# Mutational analysis of a nanobody designed against uL24

The target is large ribosomal subunit protein uL24 from Frankia alni.

Target sequence: MTVATLKIKKGDTVQIITGKDRGLKGKVIRAYPEQNKVLVEGANRITRHTRVQQSARGSQSGGIVTQEAPIHVSNVMIVDPSDGRPTRIGYRINEDGTKVRISRRTGAEL

Starting nanobody, numbered sequentially along its chain: EVQLLESGGGEVQPGGSLRLSCAASGFTFSNYPMHWYRQAPGKQREWVSTINTGGNTYYASSVKGRFTISRDNAKNTLYLQMSSLRAEDTAVYYCAKNVSDDGDDIIYYYWGQGTLVTVKP

Predicted structure:
Amino acid sequence: MTVATLKIKKGDTVQIITGKDRGLKGKVIRAYPEQNKVLVEGANRITRHTRVQQSARGSQSGGIVTQEAPIHVSNVMIVDPSDGRPTRIGYRINEDGTKVRISRRTGAEL
Amino acid sequence: EVQLLESGGGEVQPGGSLRLSCAASGFTFSNYPMHWYRQAPGKQREWVSTINTGGNTYYASSVKGRFTISRDNAKNTLYLQMSSLRAEDTAVYYCAKNVSDDGDDIIYYYWGQGTLVTVKP
């Protein structure tokens, strides 16, 4: 029985806490639970060259593509909506047994 | 032995004010952050406000500017001053204290019995 889940989810606002993008806030646009990585809008952008065209598509990008690359979750923190600051994630259990993510600092729902 | 007893709820017109109190016992009140939650009919409990041991206060966006949390450590009492009340504020309001948080991901709370606030339409 394998459960690969992340505390940080698509749609969350996060702050980058390491590297060249440190301090940048952005929305999580995709999660990769098996790799413990997320894509953050506007963060960790890379440039790739596309040299080979294998299909008859008819359009060209000029061979240069810029895209977000995945960032390991240890390098981001979720932003607490009550004060706009990064926070650690905790959980509260609802009456029906479901979990709600909360800010450990403030108790605010995330 | 933790006991939390809310009071001060009642019926009020829109735009009105109420002050909720929570009498606490069974623990060292001043050593813990304290919280207000509420539960409207048919909804899950939702966080309203927190006051930490240093007196810093935090509010849900739905109540910020209208509600004020405070505490009196000498009286072991938590307060919620509510003003500019709206129909959507109708709920049972709960006082909450964290159970011990020794690094567990899940945060458990002691809850009071709740006090009903009804804002007439």

All structures and rankings here come from computation, and none reflects a measured affinity.

## 1. Positions 35, 105, 107 and 109

With tyrosine in place of His35, tryptophan in place of both Asp105 and Tyr109, and glutamate in place of Ile107, the nanobody ranks far lower and has no reliably predicted pose. Originally, Asp105 forms salt bridges with target Lys7 and Arg104, and Ile107 rests against target Ile102. Both of these CDR3 residues pair their backbones with target Tyr91. Removing the salt bridges while putting a charge beside a nonpolar residue is plausibly costly, although no single mutation can be blamed. The starting sequence remains the working design.

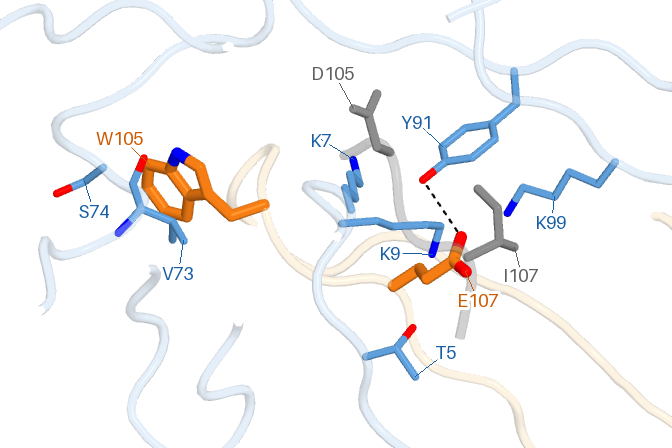
Glutamate in place of Ile107 and tryptophan in place of Asp105 (old side chains gray, new orange), with the earlier binder overlaid on the new pose and target residues including Lys7, Tyr91 and Lys99 in blue. The close-ups each come from a single predicted structure, whose polar contacts are dashed; the description keeps to bonds found in a majority of the models.

## 2. Positions 100 and 109

Aspartate in place of Ser100 and phenylalanine in place of Tyr109 leave computed binding essentially unchanged. Position 100 makes no lasting contact in either form. Phe109 lies against target Arg92, as the tyrosine does, and also reaches target Ile102, so the hydroxyl appears dispensable. The pair is not adopted.

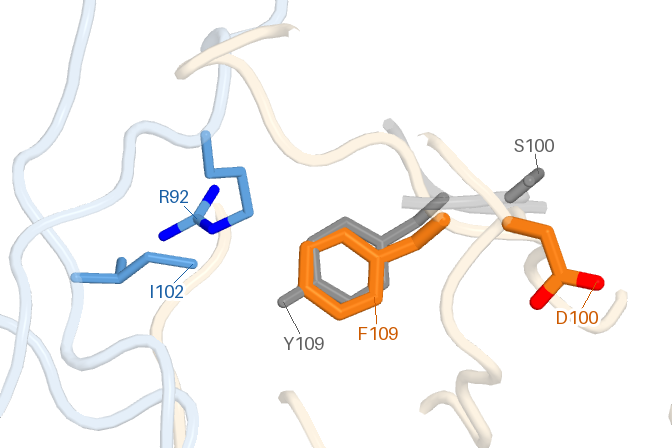
Phenylalanine in place of Tyr109 and aspartate in place of Ser100, with target Arg92 and Ile102.

## 3. Positions 100 and 104

A design with aspartate in place of Ser100 and serine in place of Asp104 ranks about level with the working design. Residue 104 hydrogen-bonds to target Arg104 through its backbone, which serine can do equally well. Binder Gln44 gains a hydrogen bond to the backbone of target Glu95, while binder Trp111 loses contact with target Arg92. The working design stands.

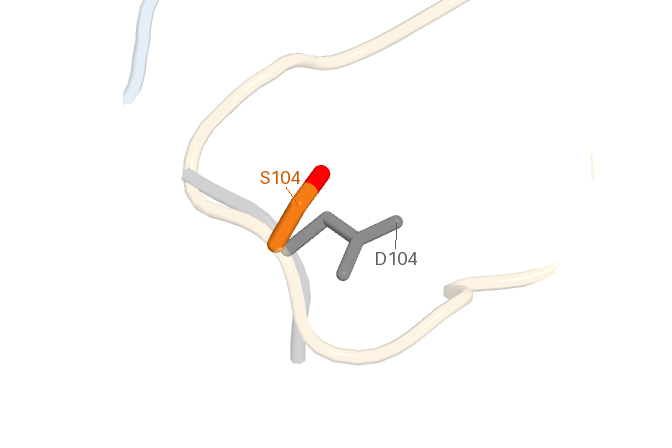
Serine in place of Asp104.

## 4. Positions 31, 52, 100 and 109

Serine in place of Asn31, aspartate in place of both Asn52 and Ser100, and phenylalanine in place of Tyr109 together make computed binding go up. Phe109 again spans target Arg92 and Ile102, and binder Asp105 adds a backbone hydrogen bond to target Arg104. Comparison with design 2 points to position 31, position 52 or both, but neither touches the target steadily, so their contacts offer no explanation. All four mutations enter the working design.

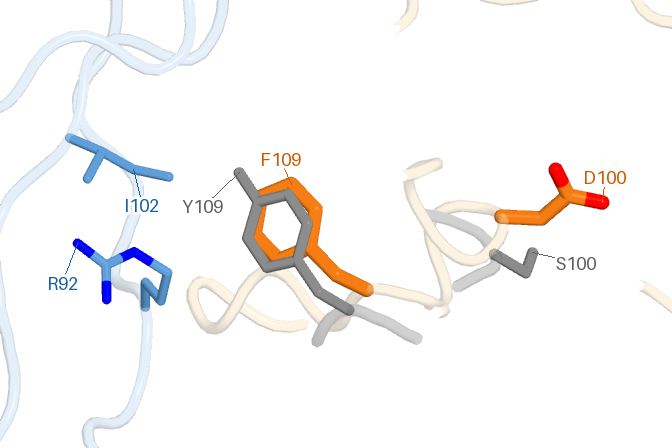
Target Arg92 and Ile102, shown with phenylalanine in place of Tyr109 and aspartate in place of Ser100.

## 5. Positions 105 and 106

With glutamate in place of Asp105 and aspartate in place of Ile106, computed binding goes down sharply, and the binder can no longer be placed with confidence. In the working design, Ile106 makes a hydrophobic contact with target Ile93, for which a carboxylate is probably ill suited. The longer acid at 105 may also fit less well between target Lys7 and Arg104. Both mutations are discarded.

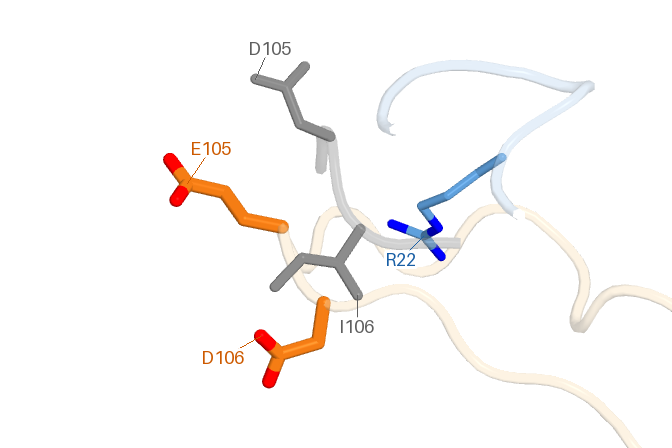
Glutamate in place of Asp105 and aspartate in place of Ile106, with target Arg22 and the earlier binder overlaid on the new pose.

## 6. Position 106

Valine in place of Ile106 makes no appreciable difference to the ranking. Though one carbon smaller, valine still meets target Ile93, and binder Ile107 gains contact with target Arg104. Either branched, nonpolar side chain seems to serve. The working design keeps isoleucine.

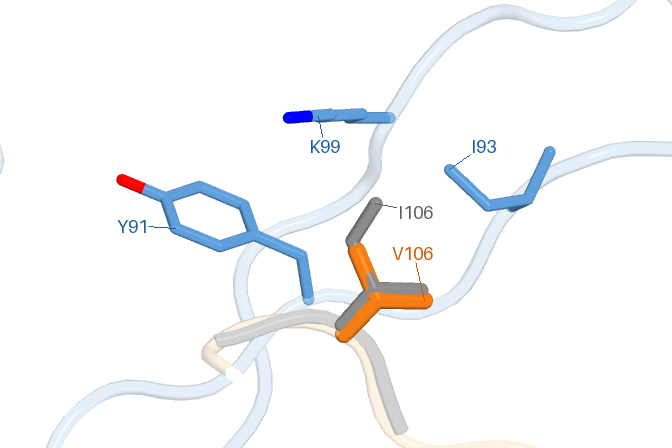
Valine in place of Ile106, with target Tyr91, Ile93 and Lys99.

## 7. Positions 102, 104, 105 and 107

This design has tyrosine in place of Asp102, proline in place of Asp104, glutamate in place of Asp105 and valine in place of Ile107, and it ranks lower. Tyr102 makes no stable contact, and Val107 preserves the contacts with target Tyr91 and Ile102.

The losses cluster at target Arg104. Pro104 only grazes it, and its salt bridges with binder residues 101 and 105 disappear, although binder Gly103 gains a backbone hydrogen bond to it. Poorer charge pairing may explain the decline, but binder Gln39 also loses its hydrogen bond to target Glu95. None of the four mutations is kept.

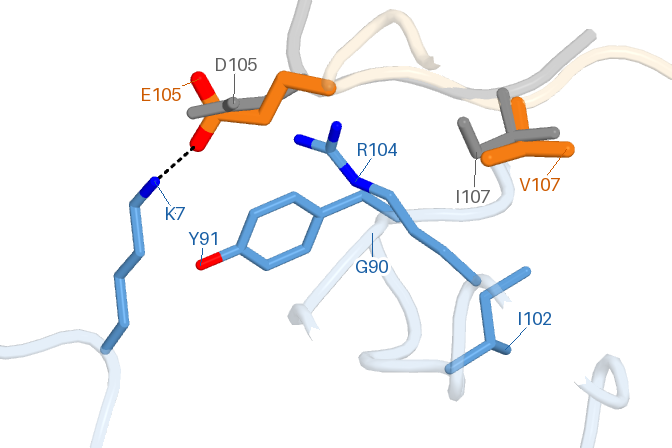
Glutamate in place of Asp105 and valine in place of Ile107, with target Lys7, Gly90, Tyr91, Ile102 and Arg104.

## 8. Position 104

With serine in place of Asp104 as the only mutation, the design ranks slightly higher. The backbone hydrogen bond from 104 to target Arg104 persists, while that arginine loses a salt bridge with binder Asp101 and a backbone hydrogen bond with binder Asp105. These changes do not account for the small gain. Ser104 joins the working design.

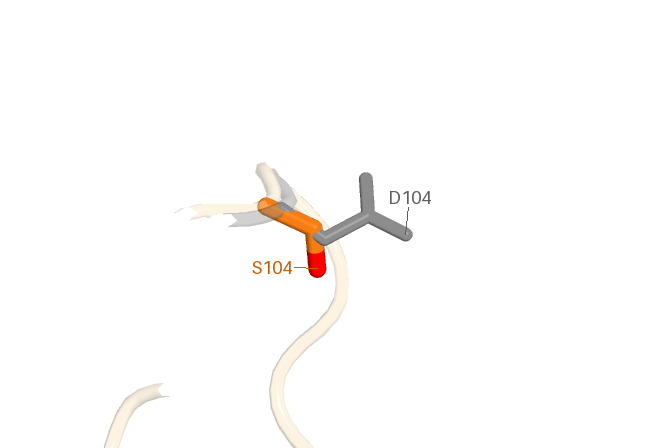
Serine in place of Asp104 in CDR3.

## 9. Position 108

Glutamine in place of Tyr108 makes computed binding go down. Neither side chain engages the target consistently, and the only new contact is between binder Ile107 and target Gly90. The cause may be indirect, perhaps a change in how CDR3 is supported. The working design is unchanged.

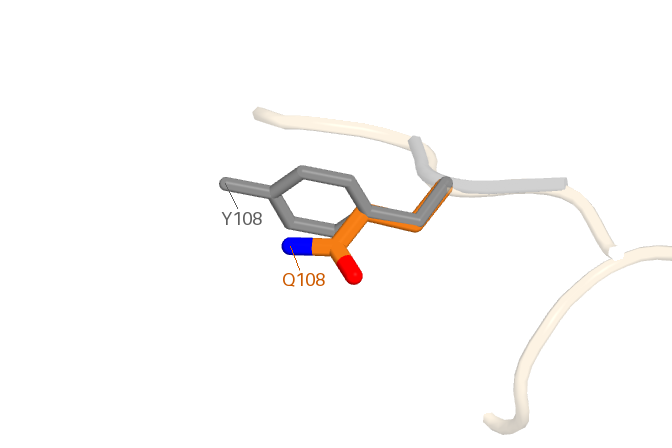
Glutamine in place of Tyr108.

## 10. Positions 52, 54, 103 and 105

Asparagine in place of Asp52, aspartate in place of both Gly54 and Gly103, and glutamate in place of Asp105 give a design that ranks far lower. No dependable pose emerges. Of the replaced residues, only Asp105 has steady contacts, with target Lys7, Tyr91 and Arg104. Losing two glycines could also restrict the loop backbones, but these effects cannot be separated. The set is dropped.

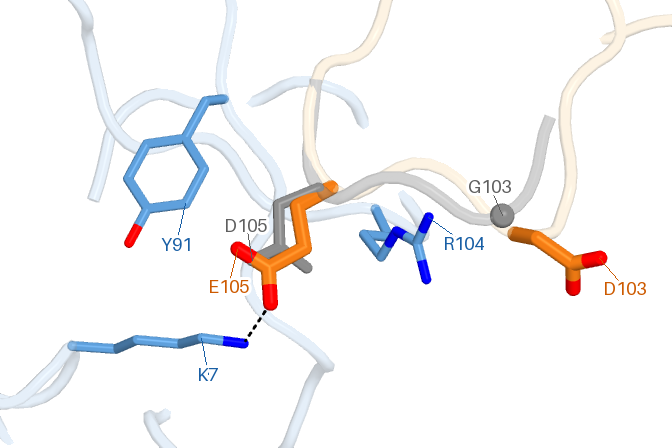
Glutamate in place of Asp105 and aspartate in place of Gly103, with target Lys7, Tyr91 and Arg104.

## 11. Positions 98 and 108

When alanine in place of Asn98 accompanies glutamine in place of Tyr108, computed binding goes up. Neither position holds a contact with the target, yet two salt bridges appear: binder Asp100 with target Arg104, and binder Asp102 with target Arg88. Ala98 is the sole difference from design 9, so it earns the credit, at least alongside Gln108. The smaller residue may let CDR3 settle with its acids facing the arginines. Both mutations are carried forward.

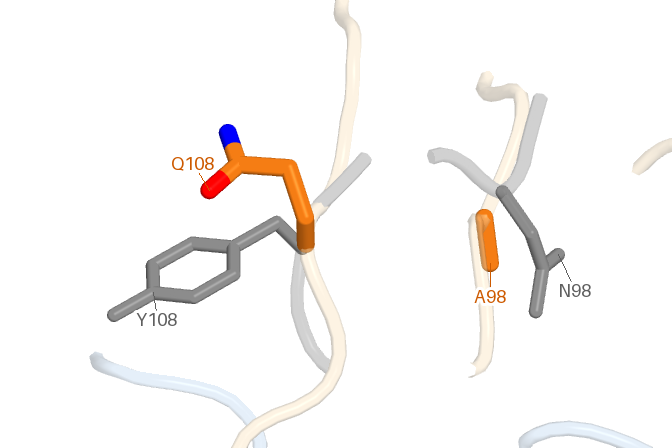
Alanine in place of Asn98 and glutamine in place of Tyr108.

## 12. Position 102

With glutamate in place of Asp102, the ranking holds about steady. The salt bridge to target Arg88 survives, suggesting that this site tolerates either length of acid. Binder Trp47 loses its packing and backbone hydrogen bond with target Glu109 at no evident net cost. The working design retains Asp102.

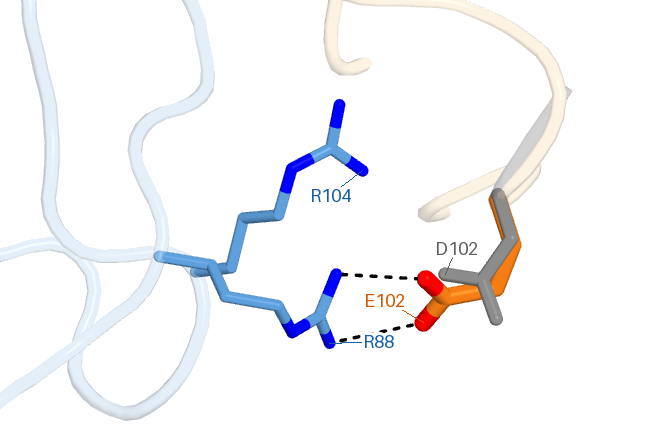
Glutamate in place of Asp102, with target Arg88 and Arg104.

## 13. Position 58

Leucine in place of Tyr58 sends computed binding down steeply and leaves the pose uncertain. In the working design, this CDR2 tyrosine lies against Asp83 and Thr106 in the target's loops. Leucine is hydrophobic but shorter and not flat, so it probably cannot cover the same surface. Tyr58 stays.

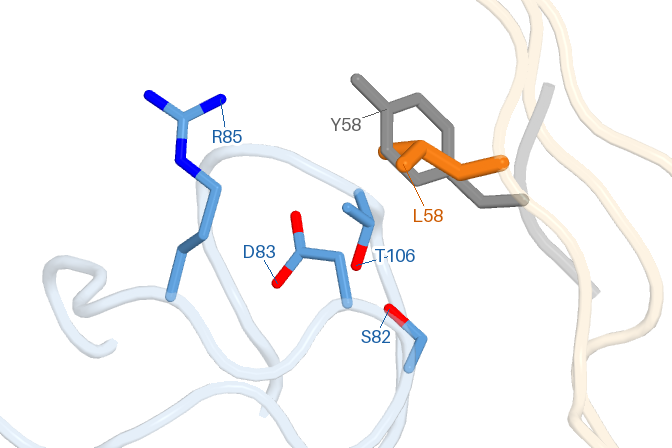
Leucine in place of Tyr58, with target Ser82, Asp83, Arg85 and Thr106.

## 14. Position 105

A design with only glutamate in place of Asp105 ranks lower. Glu105 keeps the backbone pairing and packing with target Tyr91, but trades salt bridges with target Lys7 and Arg104 for one with target Lys99. Binder Ile106 also gains contact with that lysine, while binder Asp102 parts from target Arg88. Since the charge is unchanged, the extra methylene probably misplaces the carboxylate, which may also contribute to the declines in designs 5, 7 and 10. Asp105 is retained.

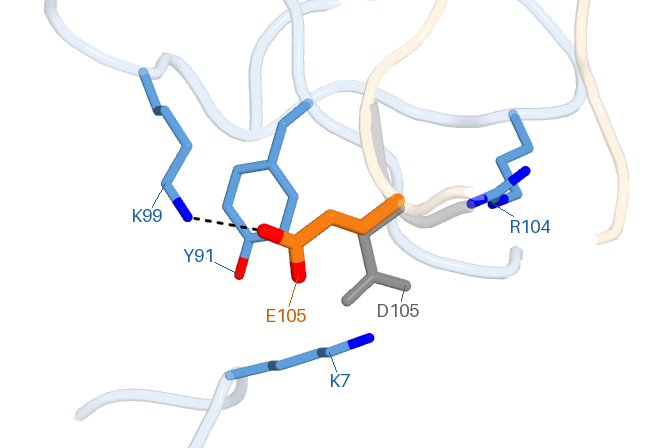
Glutamate in place of Asp105, with target Lys7, Tyr91, Lys99 and Arg104.

## The resulting design and the target's preferences

Design 11 is the best overall and ranks far higher than the start, with a moderately confident predicted interface. It differs from the starting nanobody by Ser31, Asp52, Ala98, Asp100, Ser104, Gln108 and Phe109.

Final sequence: EVQLLESGGGEVQPGGSLRLSCAASGFTFSSYPMHWYRQAPGKQREWVSTIDTGGNTYYASSVKGRFTISRDNAKNTLYLQMSSLRAEDTAVYYCAKAVDDDGSDIIQFYWGQGTLVTVKP

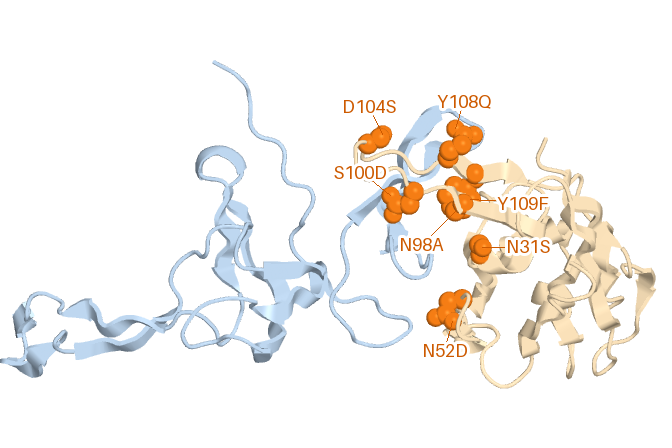
The final complex, with the target pale blue, the binder pale orange and side chains that differ from the start as orange spheres.

The predictions favor a CDR3 that pairs its backbone with target Tyr91, through positions 105 and 107, and offers acids to the surrounding basic residues. Binder position 105 is best kept as aspartate, bridging target Lys7 and Arg104. Binder Asp100 also meets target Arg104, and either acid at 102 serves target Arg88. The nonpolar contacts come from isoleucine or valine at 106 against target Ile93, isoleucine at 107 against target Ile102, and phenylalanine or tyrosine at 109 against target Arg92. Alanine at 98 appears to help indirectly.

Outside CDR3, the predictions strongly favor tyrosine over leucine at 58. Binder Tyr37, Gln44, Arg45, Trp47, Thr50 and Trp111 complete the modelled interface, though no mutation tests them. The rankings argue against lengthening the acid at 105 or introducing Gln108 without Ala98. Less certainly, because the evidence comes from combined mutations, they also discourage a bulky residue at 105 and negative charge at 106 or 107.